User: How does a nanobody grip a protein surface where greasy side chains lie among polar and charged ones? The target is an ankyrin repeat domain-containing protein from Enterobacteriaceae.

Target sequence: MISRENNKNNLFRVKSKNGVLRCLKAGMDINMCNSKGQTALFTCNVPEAIQAMIDADIDIHHLDNDGNNALFYAQNVETVELLVSGDAANLLI

Starting nanobody, numbered sequentially: EVQLVESGGGLVQTGDSLRLSCAASGSEVPILNMAWFRQAPGKQRELVARVIVLLPPEYADFAKVRFTISRDTAKQTVYLQMSSLRPEDTAVYYCAVGEGGDMYWGQGTQVTVSS

Modelled complex:
Amino acid sequence: MISRENNKNNLFRVKSKNGVLRCLKAGMDINMCNSKGQTALFTCNVPEAIQAMIDADIDIHHLDNDGNNALFYAQNVETVELLVSGDAANLLI
Amino acid sequence: EVQLVESGGGLVQTGDSLRLSCAASGSEVPILNMAWFRQAPGKQRELVARVIVLLPPEYADFAKVRFTISRDTAKQTVYLQMSSLRPEDTAVYYCAVGEGGDMYWGQGTQVTVSS
């Protein structure tokens, strides 16, 4: 039994950095996926929450069921900038 | 809700060029990301090319040399210039926009390349 809409801590509905942190404290997997195979990075439109996800090592390169990464769904320029910067910072090998 | 209208498809011969257009409307904010996909009969839909704001265009391997994606941001329109067309390029070409985890698709425009 997973994800409940009755949970105030829903990673796919976060609106702030603190929202992300509360979800992690509640034991949620930062890389949990919705039915489209997407992480919260795909649906979030709040830059500070996106930065918090990146800081928590969310998989920026993850591909959804359509083969798209989160960058394709970005809703504002700031999100594109954050994802590009996070991608460069997370390049290890 | 984003609405997409493709145009420019048709029947051409091997070696010909075509230019596809896709006009987007119905968004209250600038559309940042647009793409072309194609689907041949009996095959899965596949990416052809995409543009994301601030980034260079991305192409599928088969498209890198022969196809060019471009956009006119003021018109919210994306174009696909196809050159040196081959019969294997025969497909319905779809325009797509990604926004907030959702994909929005046009109706598709048929490109048929005869021998």

Reply: It has to cover the nonpolar patches while giving buried polar groups partners. Initially, CDR1 and CDR2 lie against the target's helices, around Phe72 and Val80, while CDR3 reaches the target's Tyr73 and Lys36. All structures and effects here come from comparing computed predictions, not from measurements.

User: I'm worried L32S+R50K+L54D+G100S might wreck binding. Should I be?

Reply: Yes, predicted binding worsens sharply. The binder's Leu32 covers target Gln75 and Asn76, and its Leu54 covers target Val77, Val80 and Glu81; the polar replacements hardly reach them. Lys50 lacks arginine's hydrogen bond to target Asn68. Ser100 keeps the backbone bond to target Tyr73, so the other losses seem likelier causes.

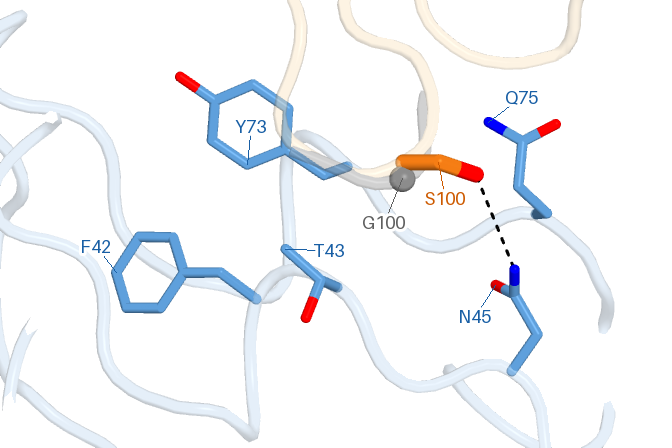
G100S beside target Thr43 and Tyr73, with old side chains gray, new ones orange and target residues blue. Throughout, dashed lines are the polar contacts of just the one model drawn; a bond that most other predictions lack is treated as absent in the text.

User: Does E99Y+G100T reduce binding to the target?

Reply: No, predicted binding increases, making this the parent sequence. In CDR3, Tyr99 rests against target Gln75, which glutamate only grazed. Thr100 adds contact with target Thr43 and Asn45 while keeping the backbone bond. The binder's backbone gains hydrogen bonds to Gln75, though its Asn33 leaves target Phe72. Either mutation could be responsible.

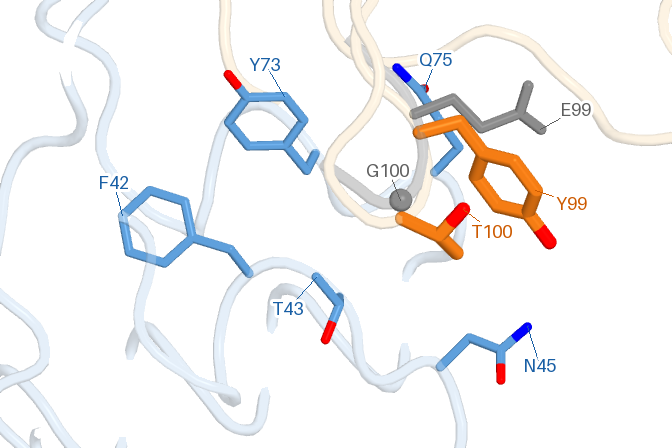
E99Y+G100T near target Thr43, Asn45 and Gln75.

User: Is binding impaired by P30V+T100G?

Reply: No, it's predicted to be preserved, and the parent sequence stays. CDR1's Pro30 only brushed the target, and valine makes no lasting contact. Gly100 gives up threonine's packing, and the new bonds to target Gln75 go, but binder Asn33 regains target Phe72. This hints that Tyr99 supplied the earlier gain.

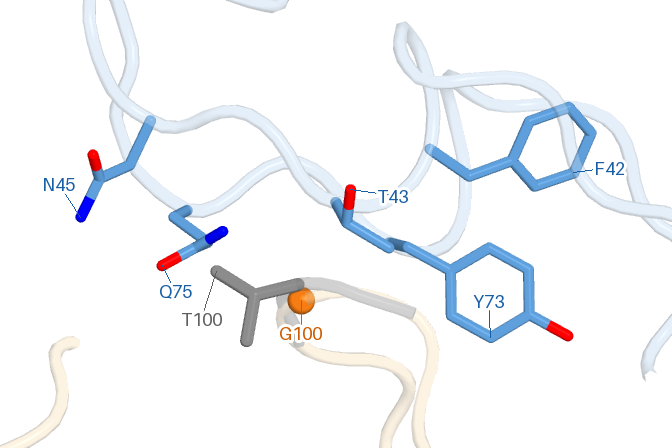
T100G near target Thr43, Asn45 and Tyr73.

User: Should I worry about I31R+V53L+G98A+T100V?

Reply: Yes, binding is predicted to be much worse. Binder Arg31 finds no stable partner, Leu53 shifts from target Val80 toward Gln75, and Ala98 meets target Phe72 and Tyr73. Val100 still touches target Thr43 but loses the backbone bond to Tyr73. The added packing apparently cannot offset the rearrangement.

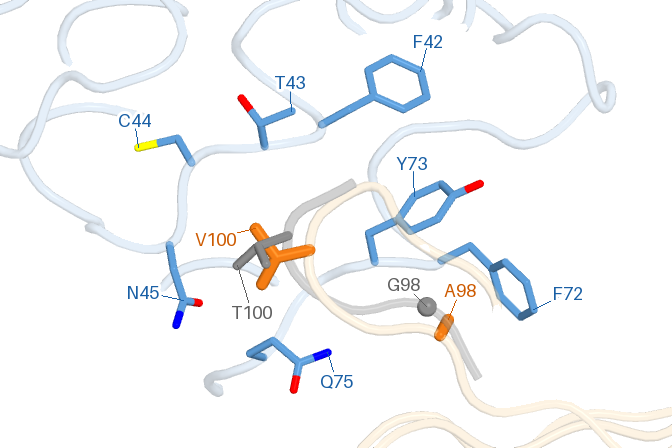
G98A+T100V near target Thr43, Phe72 and Tyr73.

User: Does P30V+T100G+D102E+M103I reduce binding?

Reply: No, the models favor it, and it becomes the parent sequence. The first two mutations were neutral together, which points to the other pair, both in CDR3. Glu102 keeps aspartate's salt bridge to target Lys36, and Ile103 replaces methionine against target Phe72 and Tyr73. Longer reach or a stiffer hydrophobe may help, but their partners don't reveal which.

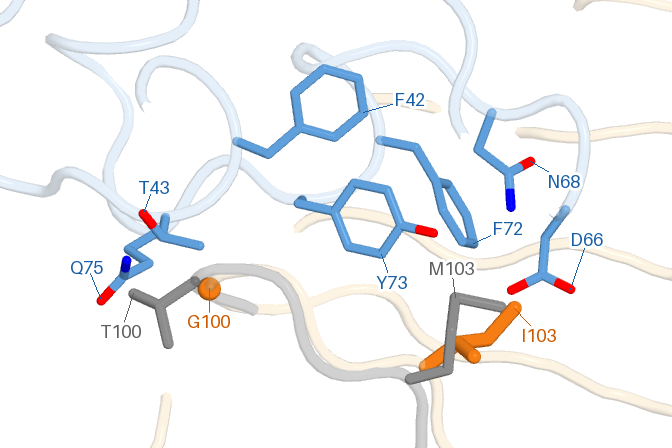
T100G+M103I near target Phe42, Phe72 and Tyr73.

User: Is binding impaired by I52K+Y99K+E102M?

Reply: Yes, severely in the prediction, which finds no reliable binding arrangement. Lysines replace the binder's Ile52, which covered target Leu71 and Val80, and its Tyr99, which lay against target Gln75. Met102 cannot form the salt bridge. Any of these could contribute.

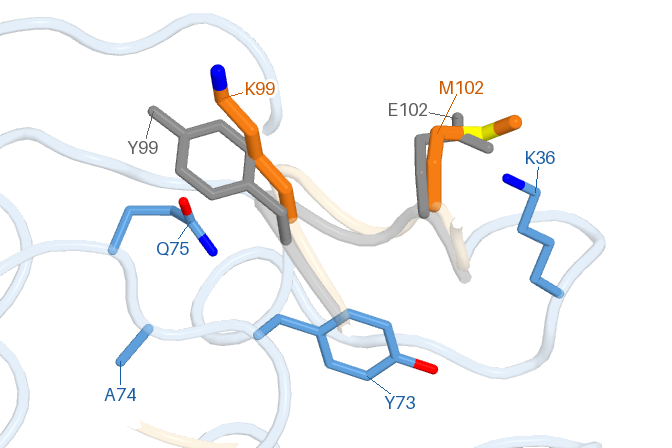
Y99K+E102M near target Lys36 and Gln75.

User: I'm worried I52E+L55Y+E102D might wreck binding. Should I be?

Reply: Yes, a large loss is expected. In CDR2, Glu52 keeps target Leu71 but loses Val80, while Tyr55 trades target Val84 for a hydrogen bond to Asp87. Asp102 retains the salt bridge. Placing a carboxylate against a greasy helix is plausibly costly, because it must shed water.

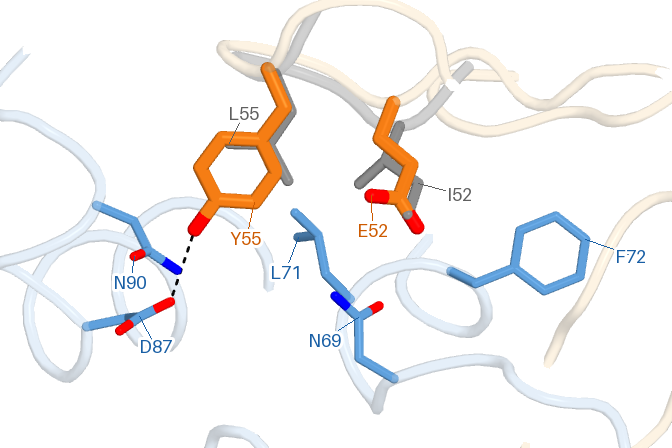
I52E+L55Y near target Leu71 and Asp87, with the old binder laid onto the new pose.

User: Does V29S+M34R+V53I reduce binding to the target?

Reply: No, computed binding improves, and this is the new parent sequence. Neither Ser29 nor Arg34 in CDR1 holds a steady contact, although Met34 skimmed target Phe72. Binder Ile53 touches target Val77, whereas valine also reached Val80, and binder Asn33 loses hydrogen bonds to the target's backbone. The contacts don't explain this gain.

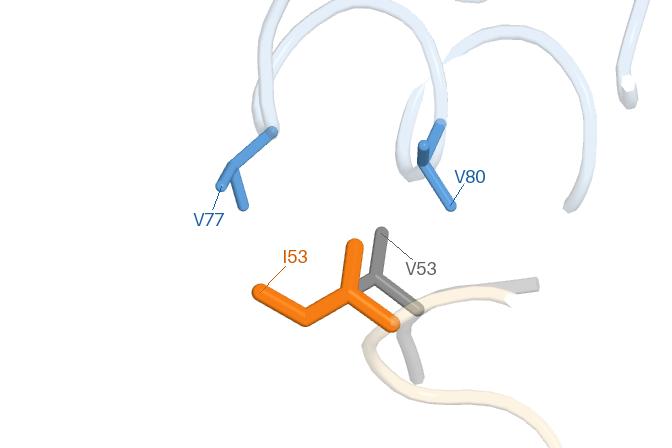
V53I beside target Val77 and Val80.

User: Is binding impaired by R50P+G100K?

Reply: Yes, heavily, according to the models. The binder's Arg50 hydrogen-bonds to target Asn68 and lies against Phe72; proline does neither, touching target Leu91 instead. Lys100 only grazes its neighbors and loses the backbone bond to target Tyr73. Both losses probably matter.

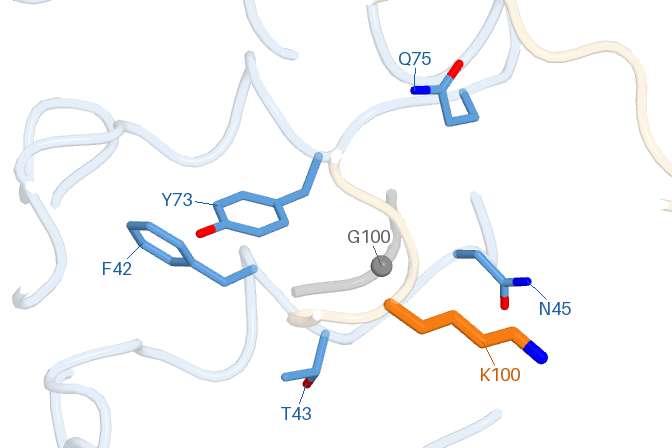
G100K near target Phe42, Thr43 and Tyr73.

User: Should I worry about A35S+L54F+A96F+E102F?

Reply: Yes, predicted binding falls steeply, with no dependable placement of the nanobody. Binder Ala35 and Ala96 sit by target Phe72, where added polarity or bulk may fit poorly. Phenylalanine also replaces the binder's Leu54, against target Val80 and Glu81, and removes the charge at 102.

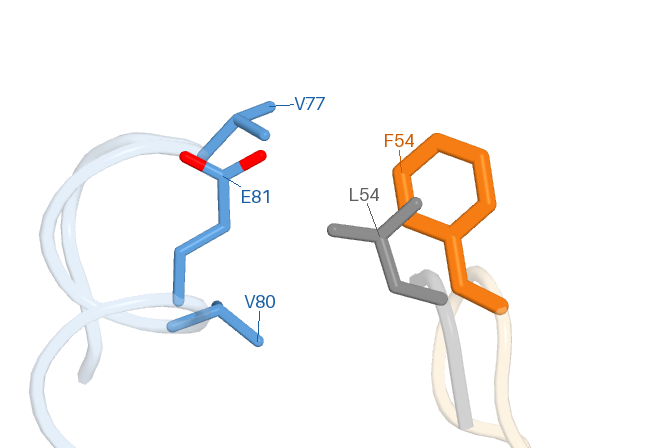
L54F near target Val77, Val80 and Glu81, with the variant laid onto the earlier design's pose.

User: Does L32F+G100R+G101D+I103K reduce binding?

Reply: Yes, greatly in the models, which cannot settle on a complex. Binder Gly100 and Gly101 supplied backbone bonds to target Tyr73, Lys36, Gln38 and Phe42, and Ile103 touched target Asp66, Phe72 and Tyr73. Three new charges may disrupt that close fit, and Phe32 adds bulk by target Gln75.

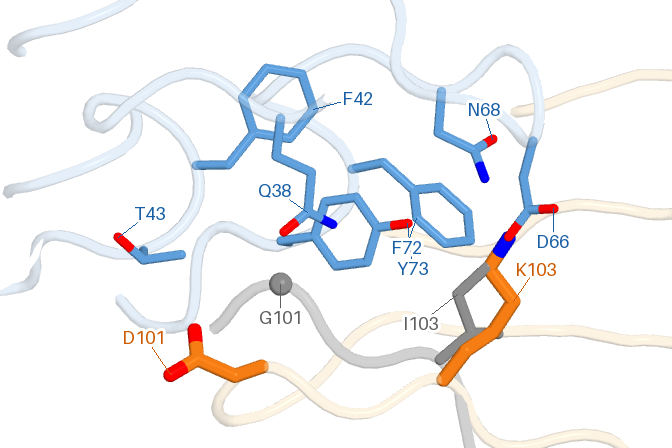
G101D+I103K near target Gln38, Phe42, Asp66 and Tyr73.

User: Is binding impaired by L32F+E102Q?

Reply: Yes, it's predicted to be much weaker. Binder Phe32 keeps leucine's partners, target Gln75 and Asn76, and adds Val77. Gln102 reduces the salt bridge with target Lys36 to a hydrogen bond. Glutamine is nearly glutamate's shape, so lost charge is a reasonable suspect, though the phenylalanine could also be responsible.

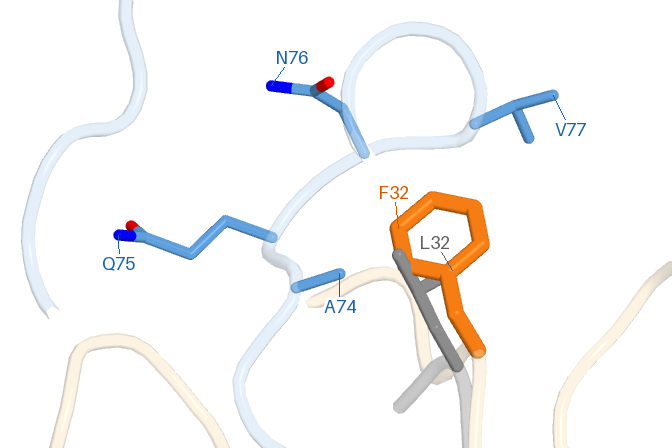
L32F beside target Gln75, Asn76 and Val77.

User: I'm worried A96F+G101V might wreck binding. Should I be?

Reply: Yes, the predicted loss is large, and no convincing complex emerges. The binder's Gly101 brought its backbone close to target Lys36, Gln38 and Phe42, an approach that branched valine may obstruct. Phe96 could also crowd a spot where alanine just brushed target Phe72.

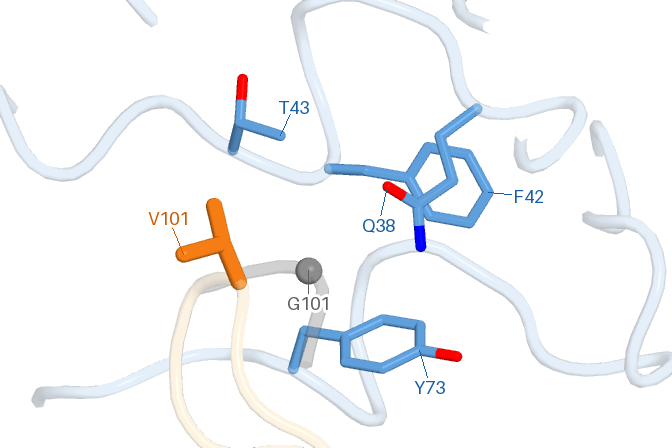
G101V near target Gln38, Phe42 and Tyr73.

User: Does A35W+V97Y+G101R reduce binding to the target?

Reply: Yes, drastically in the prediction, leaving the docking uncertain. Large rings replace the binder's Ala35 and Val97, both beside target Phe72. Arg101 brings bulk and positive charge near target Lys36, where glycine bonded through its backbone. Crowding is a plausible explanation.

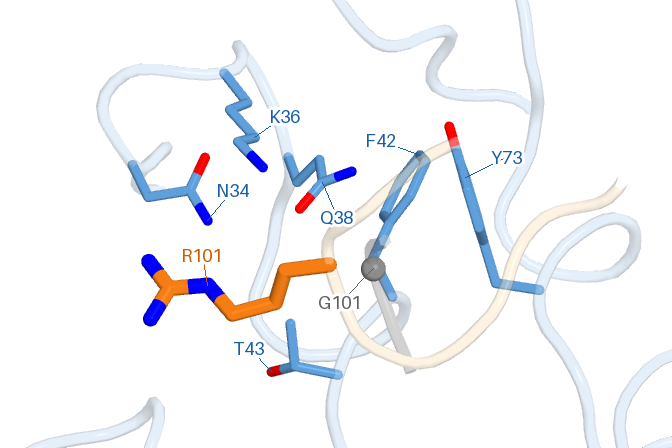
G101R near target Lys36, Gln38 and Phe42.

User: Is binding impaired by Y99L+I103L?

Reply: Yes, modelled binding is weaker, though less dramatically. Binder Leu99 still meets target Gln75, and Leu103 still meets target Asp66, Phe72 and Tyr73. Unchanged partners leave the loss unexplained, but tyrosine's flat ring or isoleucine's branching may fit more closely.

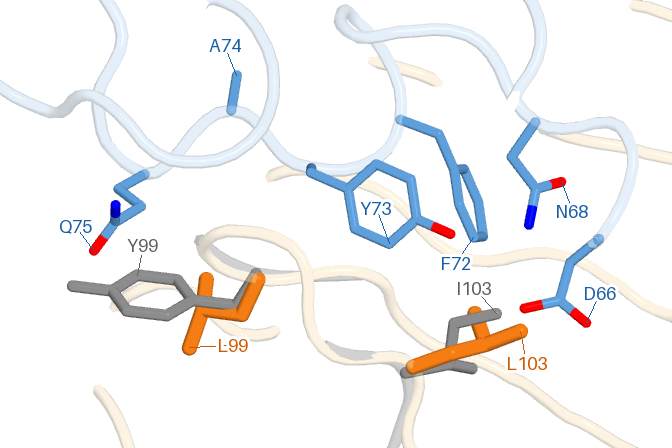
Y99L+I103L near target Phe72, Tyr73 and Gln75.

User: Should I worry about S29F+R50D+G100P?

Reply: Yes, binding is expected to worsen greatly. Binder Phe29 merely skims target Gln75, and Asp50 loses arginine's hold on target Asn68 and Phe72. Pro100 touches target Thr43, Asn45 and Gln75, but has no backbone NH, and the bond to Tyr73 disappears. Binder Gly101 also loses its bond to target Gln38.

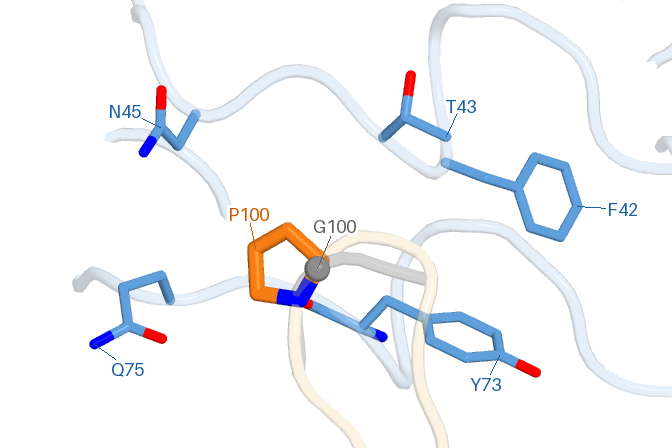
G100P near target Thr43, Asn45 and Tyr73.

User: Which design comes out best, and what does this target want?

Reply: The best carries V29S+P30V+M34R+V53I+E99Y+D102E+M103I. Its predicted binding is far better than the start's, with a confidently modelled interface.

Final sequence: EVQLVESGGGLVQTGDSLRLSCAASGSESVILNRAWFRQAPGKQRELVARVIILLPPEYADFAKVRFTISRDTAKQTVYLQMSSLRPEDTAVYYCAVGYGGEIYWGQGTQVTVSS

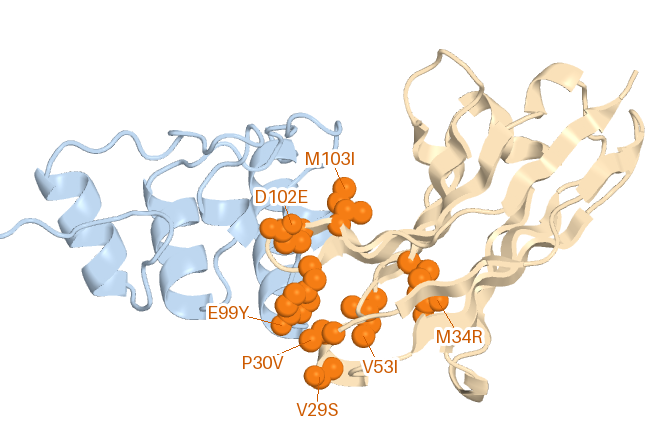
The whole final complex, with the target pale blue, the binder pale orange and side chains that differ from the start as orange spheres.

The predictions favor aliphatic side chains at binder positions 52 to 55, covering target Leu71, Val77, Val80 and Val84. Around target Phe72, they favor binder Asn33, a small Ala35 and Arg50, which also bonds to target Asn68. Binder Leu32 and Tyr99 suit target Gln75.

In CDR3, they favor glycine or threonine at 100 and glycine at 101, keeping backbone bonds to target Tyr73, Lys36, Gln38 and Phe42. An acid at 102 pairs with target Lys36, and isoleucine at 103 fits against the target's aromatic rings.

They disfavor charges in CDR2's hydrophobic stretch, bulk at 35, 96 or 101, and losing Arg50 or the acid at 102. Because mutations come in groups, each single-position preference remains an inference.